# Changing a nanobody against a bacterial PEGA domain-containing protein

The target is a PEGA domain-containing protein from bacteria: MSQIWSLMAKKSLLITAAGAMLFLSGCAGSTQFGAAKISSDPEGAEVVNLRDNSHLGTTPVNVSFAGDAGTSEFMTIQLRKQGYIDKITTFWVNKRHKTALEADDNAIDISVTLEKTGNN

The starting nanobody, numbered sequentially along its chain: QVKLQESGGGLVQPGGSLRLSCASSVPVSSLLGVGWYRQAPGKQRELVAGITRDGSTDYADSVKGRFTISRDDAKNTVFLQMNSLTTEDTAVYYCNAKGLLDGREPSYWGQGTQVTVSS

Co-folded model of the target and the binder:
């Protein structure tokens, strides 16, 4: 119990500021989990959730979600790195795993290639 | 301001096919993503299929291999091809679009189209 809670607390730190609203729908007996691993080339891009302007971390970064079983999260993120053009990308994450650890083990991969600015 | 109109629903026998259309009042290429959702009586609305601006697709596990989402930018329309239908696919199907406006992600819903799979 405490080890699972500790692992969820570490990963939830990346999403807890925004994630509380995402978790409210979890009712008795049906909460499931999904996760995404966001990476970029080059690494070290700041990831911003455009829905609420929260900062999700720096690539590579894992994002996880909890909610009603079988529901999906639509994510709109912007990757920002000095010397590179800001990049908006979107994706869906299905909440279909019984635990956050299982979701993290099966996280979908979101890979983004950044383009250098010409004069910025 | 984005208006979405679904069409193509109806009554079909098990094993049959239907093609749903979601016509958009704005270029679909300007939308961040378009999803088909469904809601059966007494159930929560669930994502069935989604397509992003970059063309990436996602499907609910229950429809993979049977349903195909596609986008036709010239027609400003997103389609859902539904094959091998079963009674479990009976629901109202809704189109949802995510826009990008001033750094925000407004969400727009169509009014829905009924799909009934029955012998």
């Amino acid at each position: 119990m405490s080890q699972i809670w500790s692992l969820m607390a570490k990963k939830s730190l990346l999403i807890t500021a925004a994630g509380a609203m995402l978790f409210l729908s979890g009712c008795a007996g049906s909460t499931q989990f999904g996760a995404a691993k966001i990476s970029s080339d080059p690494e070290g891009a700041e990831v911003v959730n455009l829905r609420d302007n929260s900062h999700l971390g720096t690539t590579p970064v894992n994002v996880s979600f909890a909610g009603d079983a079988g529901t999906s999260e639509f994510m709109t993120i912007q990757l920002r790195k000095q010397g590179y053009i800001d990049k908006i990308t979107t994706f869906w994450v299905n909440k279909r795993h019984k635990t956050a650890l299982e979701a993290d083990d099966n996280a979908i991969d979101i890979s983004v290639t950044l383009e250098k600015t010409g004069n910025n | 301001q984005v208006k979405l109109q679904e069409s193509g629903g109806g009554l079909v026998q098990p094993g049959g096919s239907l093609r749903l259309s979601c016509a958009s009042s704005v270029p679909v290429s300007s939308l961040l993503g378009v999803g088909w959702y469904r809601q059966a009586p007494g159930k929560q609305r669930e994502l069935v299929a989604g397509i992003t601006r970059d063309g990436s697709t996602d499907y609910a596990d229950s429809v993979k291999g049977r349903f195909t989402i596609s986008r036709d930018d010239a027609k400003n329309t997103v389609f859902l091809q539904m094959n091998s239908l079963t009674t479990e696919d009976t629901a109202v199907y809704y189109c949802n679009a995510k826009g990008l406006l001033d750094g925000r992600e407004p969400s727009y819903w169509g009014q829905g189209t009924q799909v009934t799979v029955s012998s």

All structures and binding outcomes here come from computation rather than measurement.

## L32W and T52S

What happens when CDR1 takes a larger side chain and CDR2 a smaller one? Together, L32W and T52S are expected to reduce affinity. In the parent, Leu32 rests against the target's Thr76 and Thr90 and makes a backbone hydrogen bond to Thr90, which the nanobody's Thr52 also touches. The variant has no reliable modelled pose. Tryptophan may crowd this patch, or serine may leave a gap, but the round cannot separate the two.

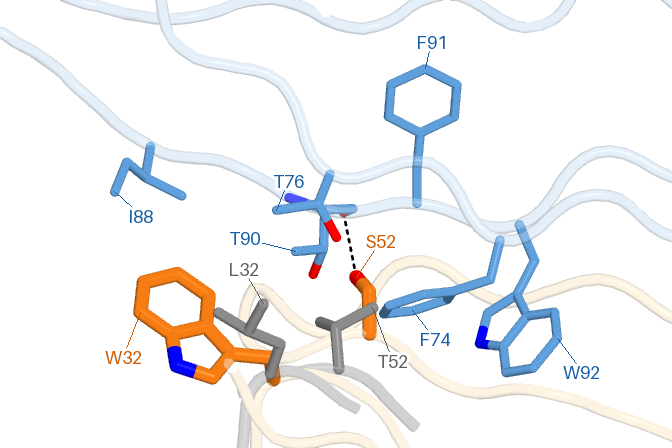
L32W and T52S near the target's Thr76, Thr90 and Trp92, with old side chains gray, new ones orange and target residues blue. Here and below, any dashes link polar atoms that lie close in one sampled model; the text follows the consensus of the predictions, so the two can differ.

## K98Y

How does tyrosine fare in place of Lys98 in CDR3? Predicted affinity falls sharply with K98Y. The lysine lies against the target's Phe74, seemingly a natural partner for another ring. Yet the variant cannot be placed with confidence, and the parent's contacts do not say why.

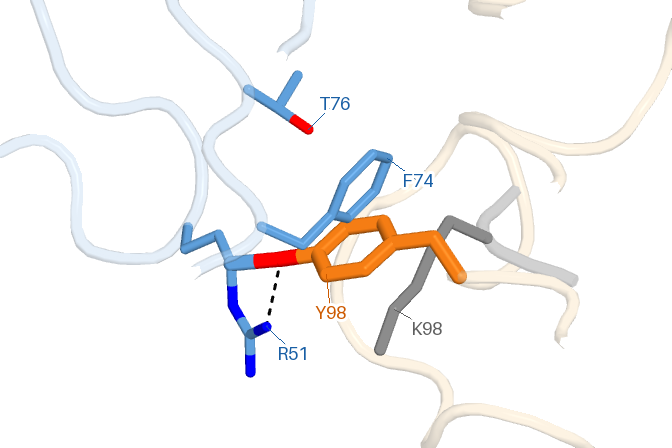
K98Y beside the target's Arg51, Phe74 and Thr76.

## D54H

Does it matter if Asp54 in CDR2 becomes histidine? D54H is expected to reduce affinity greatly. The aspartate only grazes the target's Thr89, and no dependable pose emerges with histidine. So light a contact does not explain the loss, though the negative charge or the shape of the loop may matter.

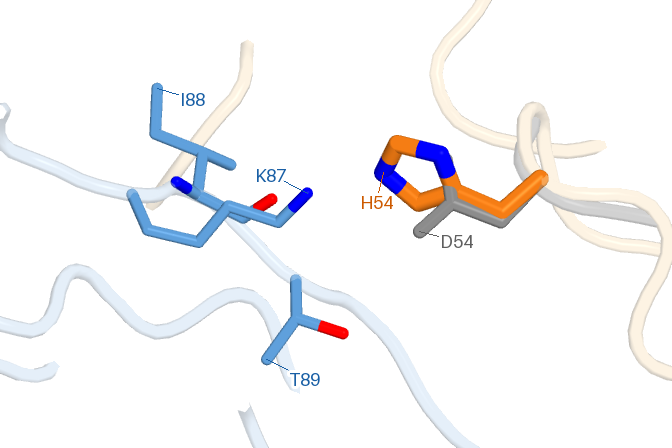
D54H laid onto the parent's pose, near the target's Lys87, Ile88 and Thr89.

## K98L

What about leucine at position 98? A large drop in affinity is predicted for K98L. Leucine could in principle replace the lysine's nonpolar contact with the target's Phe74, but the binding pose becomes uncertain. In this parent, hydrophobicity alone is evidently not enough.

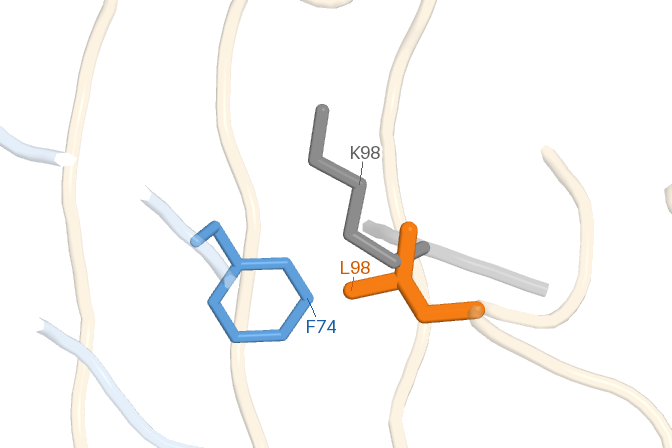
K98L next to the target's Phe74.

## I51K and L100I

What comes of pairing I51K in CDR2 with L100I in CDR3? The pair is expected to reduce affinity. The nanobody's Ile51 brushes the target's Trp92, while Leu100 sits against the target's Ile88. With both changed, no pose is convincing. Lysine puts a charge where nanobodies usually bury a side chain, and isoleucine branches closer to the backbone than leucine, so either could be responsible.

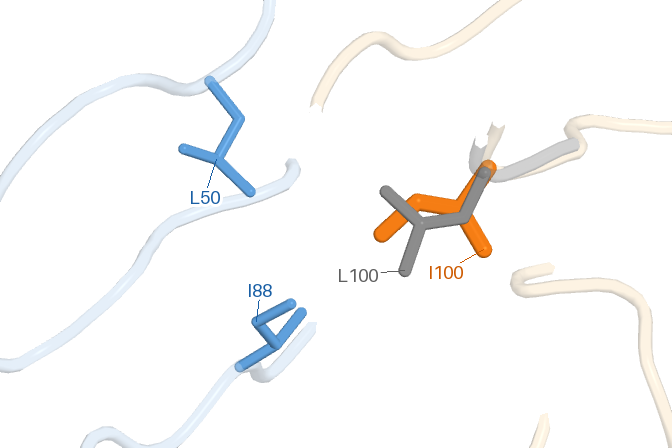
L100I with the target's Leu50 and Ile88.

## S56N and E105V

How does the design respond to S56N in CDR2 and E105V in CDR3? These changes are expected to enhance affinity, and the variant becomes the parent. Position 56 makes no lasting contact as either serine or asparagine. Glu105 had a salt bridge to the target's Arg51, a hydrogen bond to Thr76 and a contact with Phe74. Valine simply nestles against Thr76, which the nanobody's Leu32 no longer touches.

Burying a carboxylate costs favorable interactions with water, so a small nonpolar group may suit this spot despite the lost salt bridge. Neither change is tested alone, however, so the credit stays with the pair.

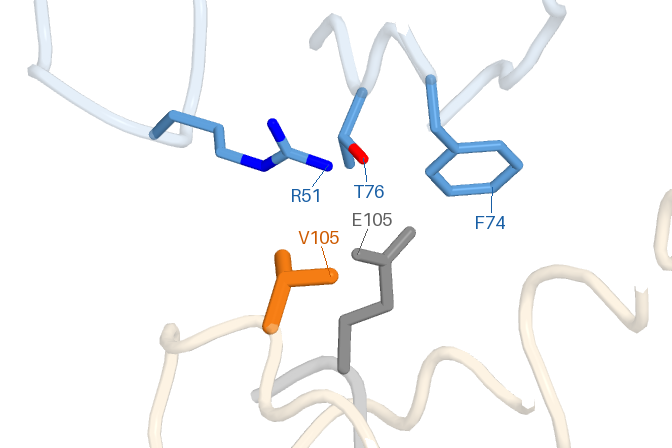
E105V among the target's Arg51, Phe74 and Thr76.

## V34W and D58F

What do two aromatic side chains, V34W in CDR1 and D58F in CDR2, bring? Affinity is predicted to fall steeply. Val34 has only marginal contact with the target's Trp92, while Asp58 lies against that ring. The variant yields no trustworthy pose. Tryptophan may overfill a position that normally points into the nanobody's core, and phenylalanine removes a polar group, but their effects cannot be told apart.

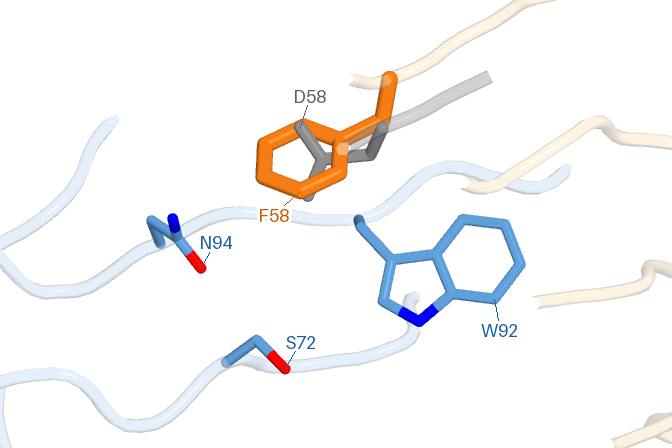
D58F near the target's Ser72, Trp92 and Asn94.

## K98Y with Asn56 and Val105

What does K98Y do in the current parent? This time it is expected to enhance affinity, and it is carried forward. Here Lys98 touches the target's Phe74 but also sits near the like charge of Arg51. Tyrosine keeps the Phe74 contact and removes that repulsion. The nanobody's Val105 now reaches the target's Leu50, while Asp58 loses its contact with Trp92.

The same change was strongly unfavorable earlier, so its value depends on the rest of the nanobody. Plausibly, Glu105 once balanced the lysine's charge or left too little room for a ring.

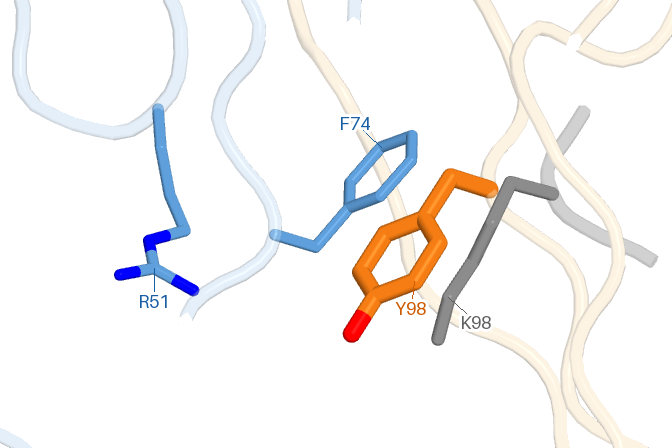
K98Y with the target's Arg51 and Phe74.

## G35S and Y59K

What follows from G35S, at the end of CDR1, together with Y59K in CDR2? A major loss of affinity is predicted. Serine presses on the target's Trp92, which glycine only skimmed, and lysine gives up Tyr59's faint contact with the target's Asn94. The nanobody's Asp58 regains contact with Trp92, and Tyr98 and Val105 both meet the target's Arg51, but Tyr37 loses a hydrogen bond to Trp92.

Added contacts need not mean a better fit. Serine may nudge the tryptophan out of place, although Y59K could also contribute.

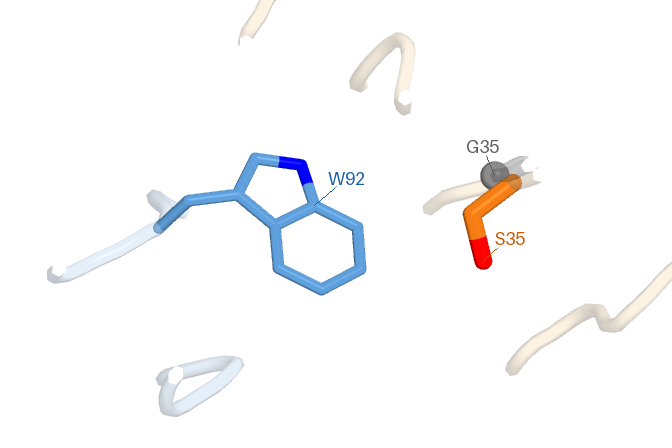
G35S beside the target's Trp92.

## G35K

And lysine alone at position 35? G35K is expected to reduce affinity severely. A long, charged side chain replaces the glycine bordering the target's Trp92, and the pose can no longer be assigned with confidence. As with serine, a likely reading is that the target's ring needs the space glycine leaves.

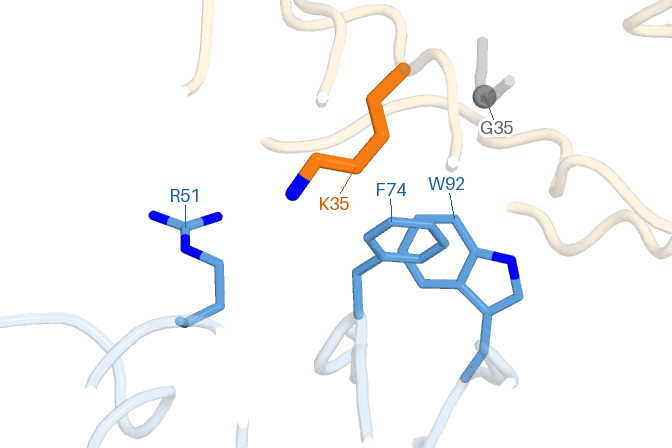
G35K with the target's Arg51, Phe74 and Trp92.

## D58N and Y98K

What if Asp58 becomes asparagine while position 98 returns to lysine? The combination is expected to reduce affinity by a wide margin. Asn58 keeps the aspartate's hydrogen bond to the target's Asn94 and adds contact with Trp92, and the backbone of the nanobody's Tyr59 also bonds to Asn94. Lys98 still touches the target's Phe74, but Tyr37 loses its hydrogen bond to Trp92 and Val105 its contact with Leu50. Given the earlier comparison at position 98, the lysine is the likelier cause.

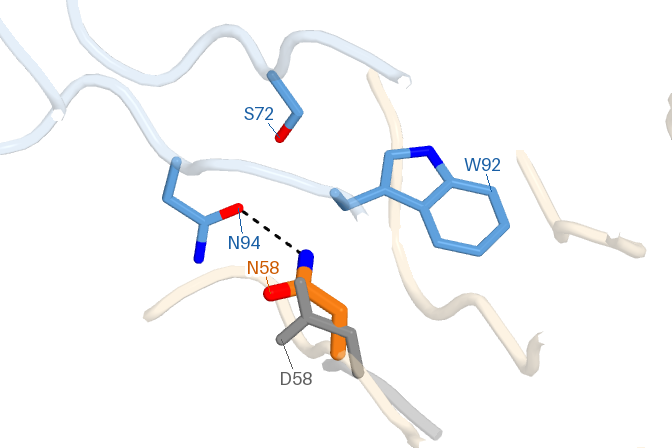
D58N alongside the target's Ser72, Trp92 and Asn94.

## G50A

What difference does one methyl group make at the nanobody's Gly50, in CDR2? G50A lowers predicted affinity dramatically. Glycine scarcely meets the target's Trp92, whereas alanine bears directly on it, and the pose shifts. As at position 35, the absence of a side chain seems to let the ring settle in.

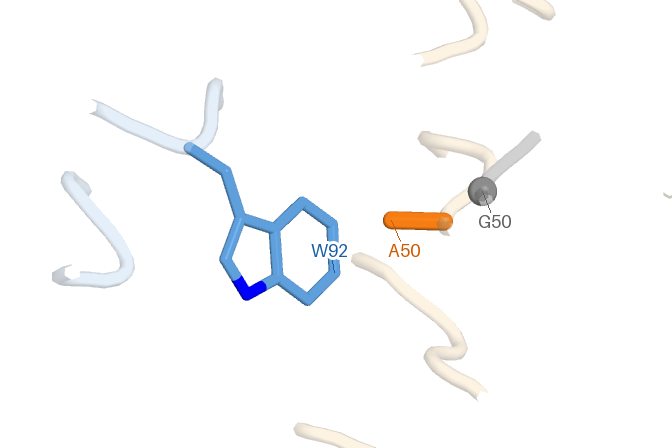
G50A next to the target's Trp92.

## R53G and Y98K

How does R53G in CDR2 combine with Y98K? Much lower affinity is expected. In the parent, Arg53 lightly touches the target's Ile88 and Tyr98 lies against Phe74, while the variant has no well-defined pose. Glycine may loosen the loop, but lysine at 98 is already unfavorable in this setting, so little can be concluded about Arg53.

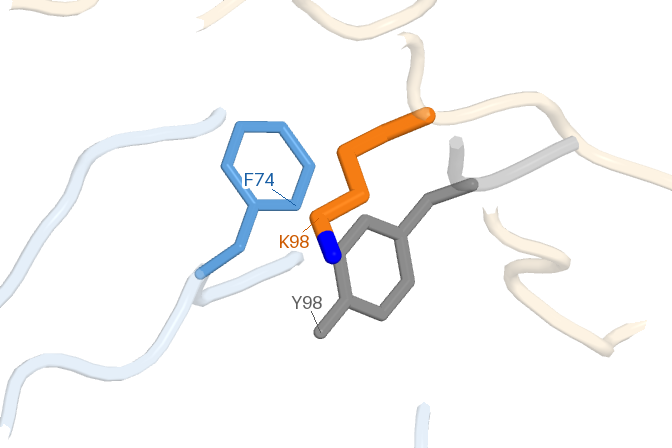
Y98K beside the target's Phe74.

## D58N

What does D58N do by itself? It is expected to enhance affinity, and it joins the parent. Asparagine preserves the hydrogen bond to the target's Asn94 and gains contact with Trp92, while the nanobody's Tyr59 adds a backbone hydrogen bond to Asn94. A neutral amide probably sits more comfortably than a carboxylate beside an aromatic ring, and it can donate hydrogen bonds as well as accept them.

This variant differs from the D58N and Y98K pair only at position 98, which ties that pair's predicted loss to the lysine.

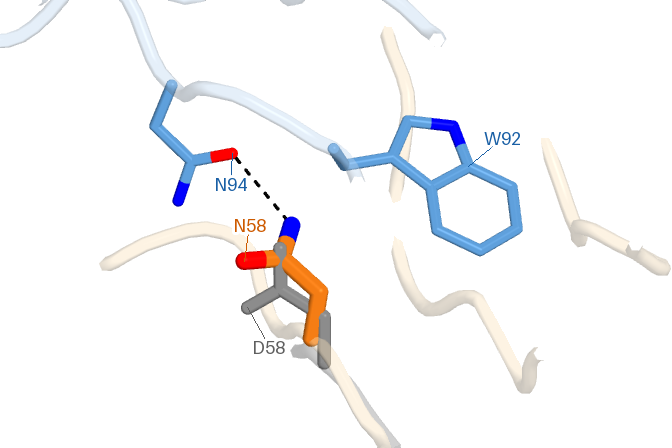
D58N with the target's Trp92 and Asn94.

## L32K and G35V

How do L32K and G35V fare together in CDR1? They are expected to reduce affinity substantially. Leu32 had both side-chain contact and a backbone hydrogen bond with the target's Thr90, and Gly35 lay at the edge of Trp92. No credible pose remains. Valine would fit the pattern of crowding at position 35, though a charge at 32 may also be costly.

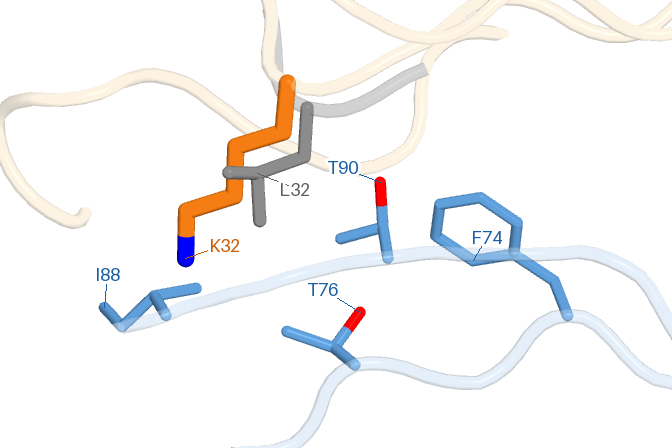
L32K laid onto the parent's pose, near the target's Phe74, Thr76, Ile88 and Thr90.

## V34I

What about the conservative V34I in CDR1? Predicted affinity drops a long way. Val34 hardly touches the target's Trp92, yet isoleucine leaves the pose unresolved, and the contacts offer no explanation. Since the variant with tryptophan here also fared poorly, extra bulk may disturb the nanobody's own packing.

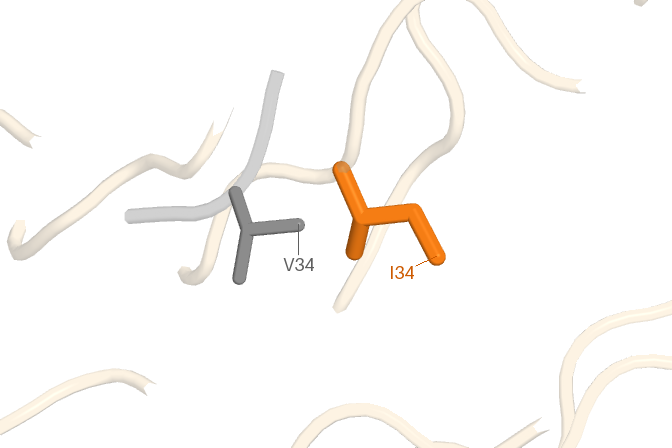
V34I, with no target residue close enough to be drawn.

## L100F

How does phenylalanine compare with Leu100 in CDR3? L100F is expected to reduce affinity markedly. Leucine fits against the target's Ile88, while the ring gives no reliable pose. Isoleucine here was also part of an unfavorable pair, which suggests that shape matters as well as hydrophobicity.

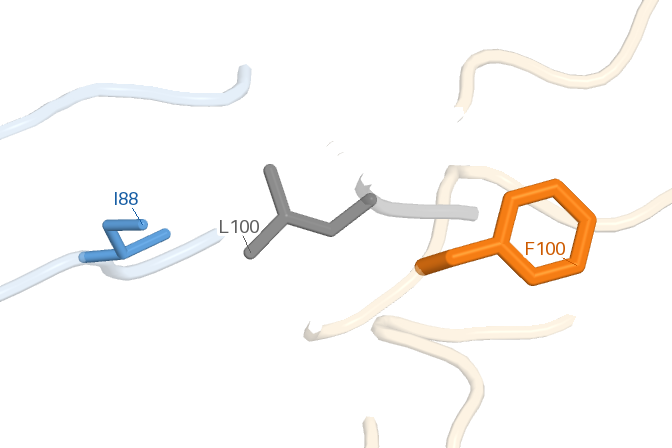
L100F laid onto the parent's pose, beside the target's Ile88.

## The resulting design

The best design carries S56N, D58N, K98Y and E105V. Its interface is modelled with confidence, and its predicted affinity is far above that of the starting nanobody.

Its sequence is: QVKLQESGGGLVQPGGSLRLSCASSVPVSSLLGVGWYRQAPGKQRELVAGITRDGNTNYADSVKGRFTISRDDAKNTVFLQMNSLTTEDTAVYYCNAYGLLDGRVPSYWGQGTQVTVSS

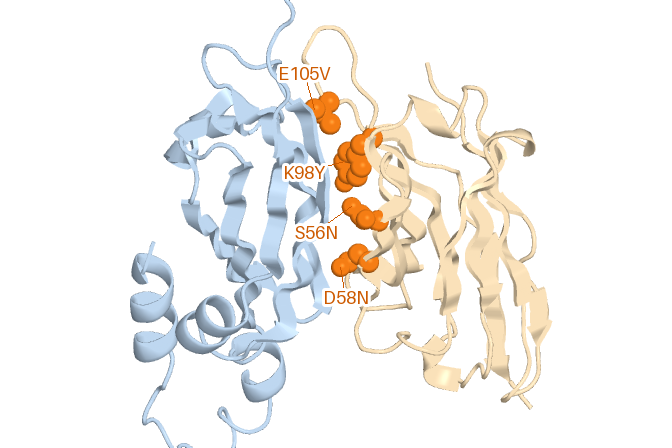
The whole final complex, with the target pale blue, the nanobody pale orange and side chains that differ from the start as orange spheres.

## What this target wants from a binder

The predictions favor a binder that makes room for Trp92, on the target's strands. The nanobody's Leu47, Thr52 and Asn58 surround this ring, Tyr37 hydrogen-bonds to it, and glycines at 35 and 50 appear to give it space. Next to it, the target's Asn94 is well served by a neutral amide at 58 and the backbone of Tyr59.

In CDR3, the favored combination is uncharged. Tyr98 lies against the target's Phe74 and Arg51, and Val105 against Leu50, Arg51 and Thr76. The tyrosine helps only in designs that already carry Asn56 and Val105. Leucine remains the preferred residue at 100, against the target's Ile88, and at 32, against Thr90.

The framework adds polar contacts, with Gln44 hydrogen-bonding to the target's Asp68 and Asp61 forming a salt bridge with Arg96, though neither position is varied here.

The predictions argue against side chains at 35 or 50, extra bulk at 34 or 100, histidine at 54, and lysine at 98 once Val105 is in place.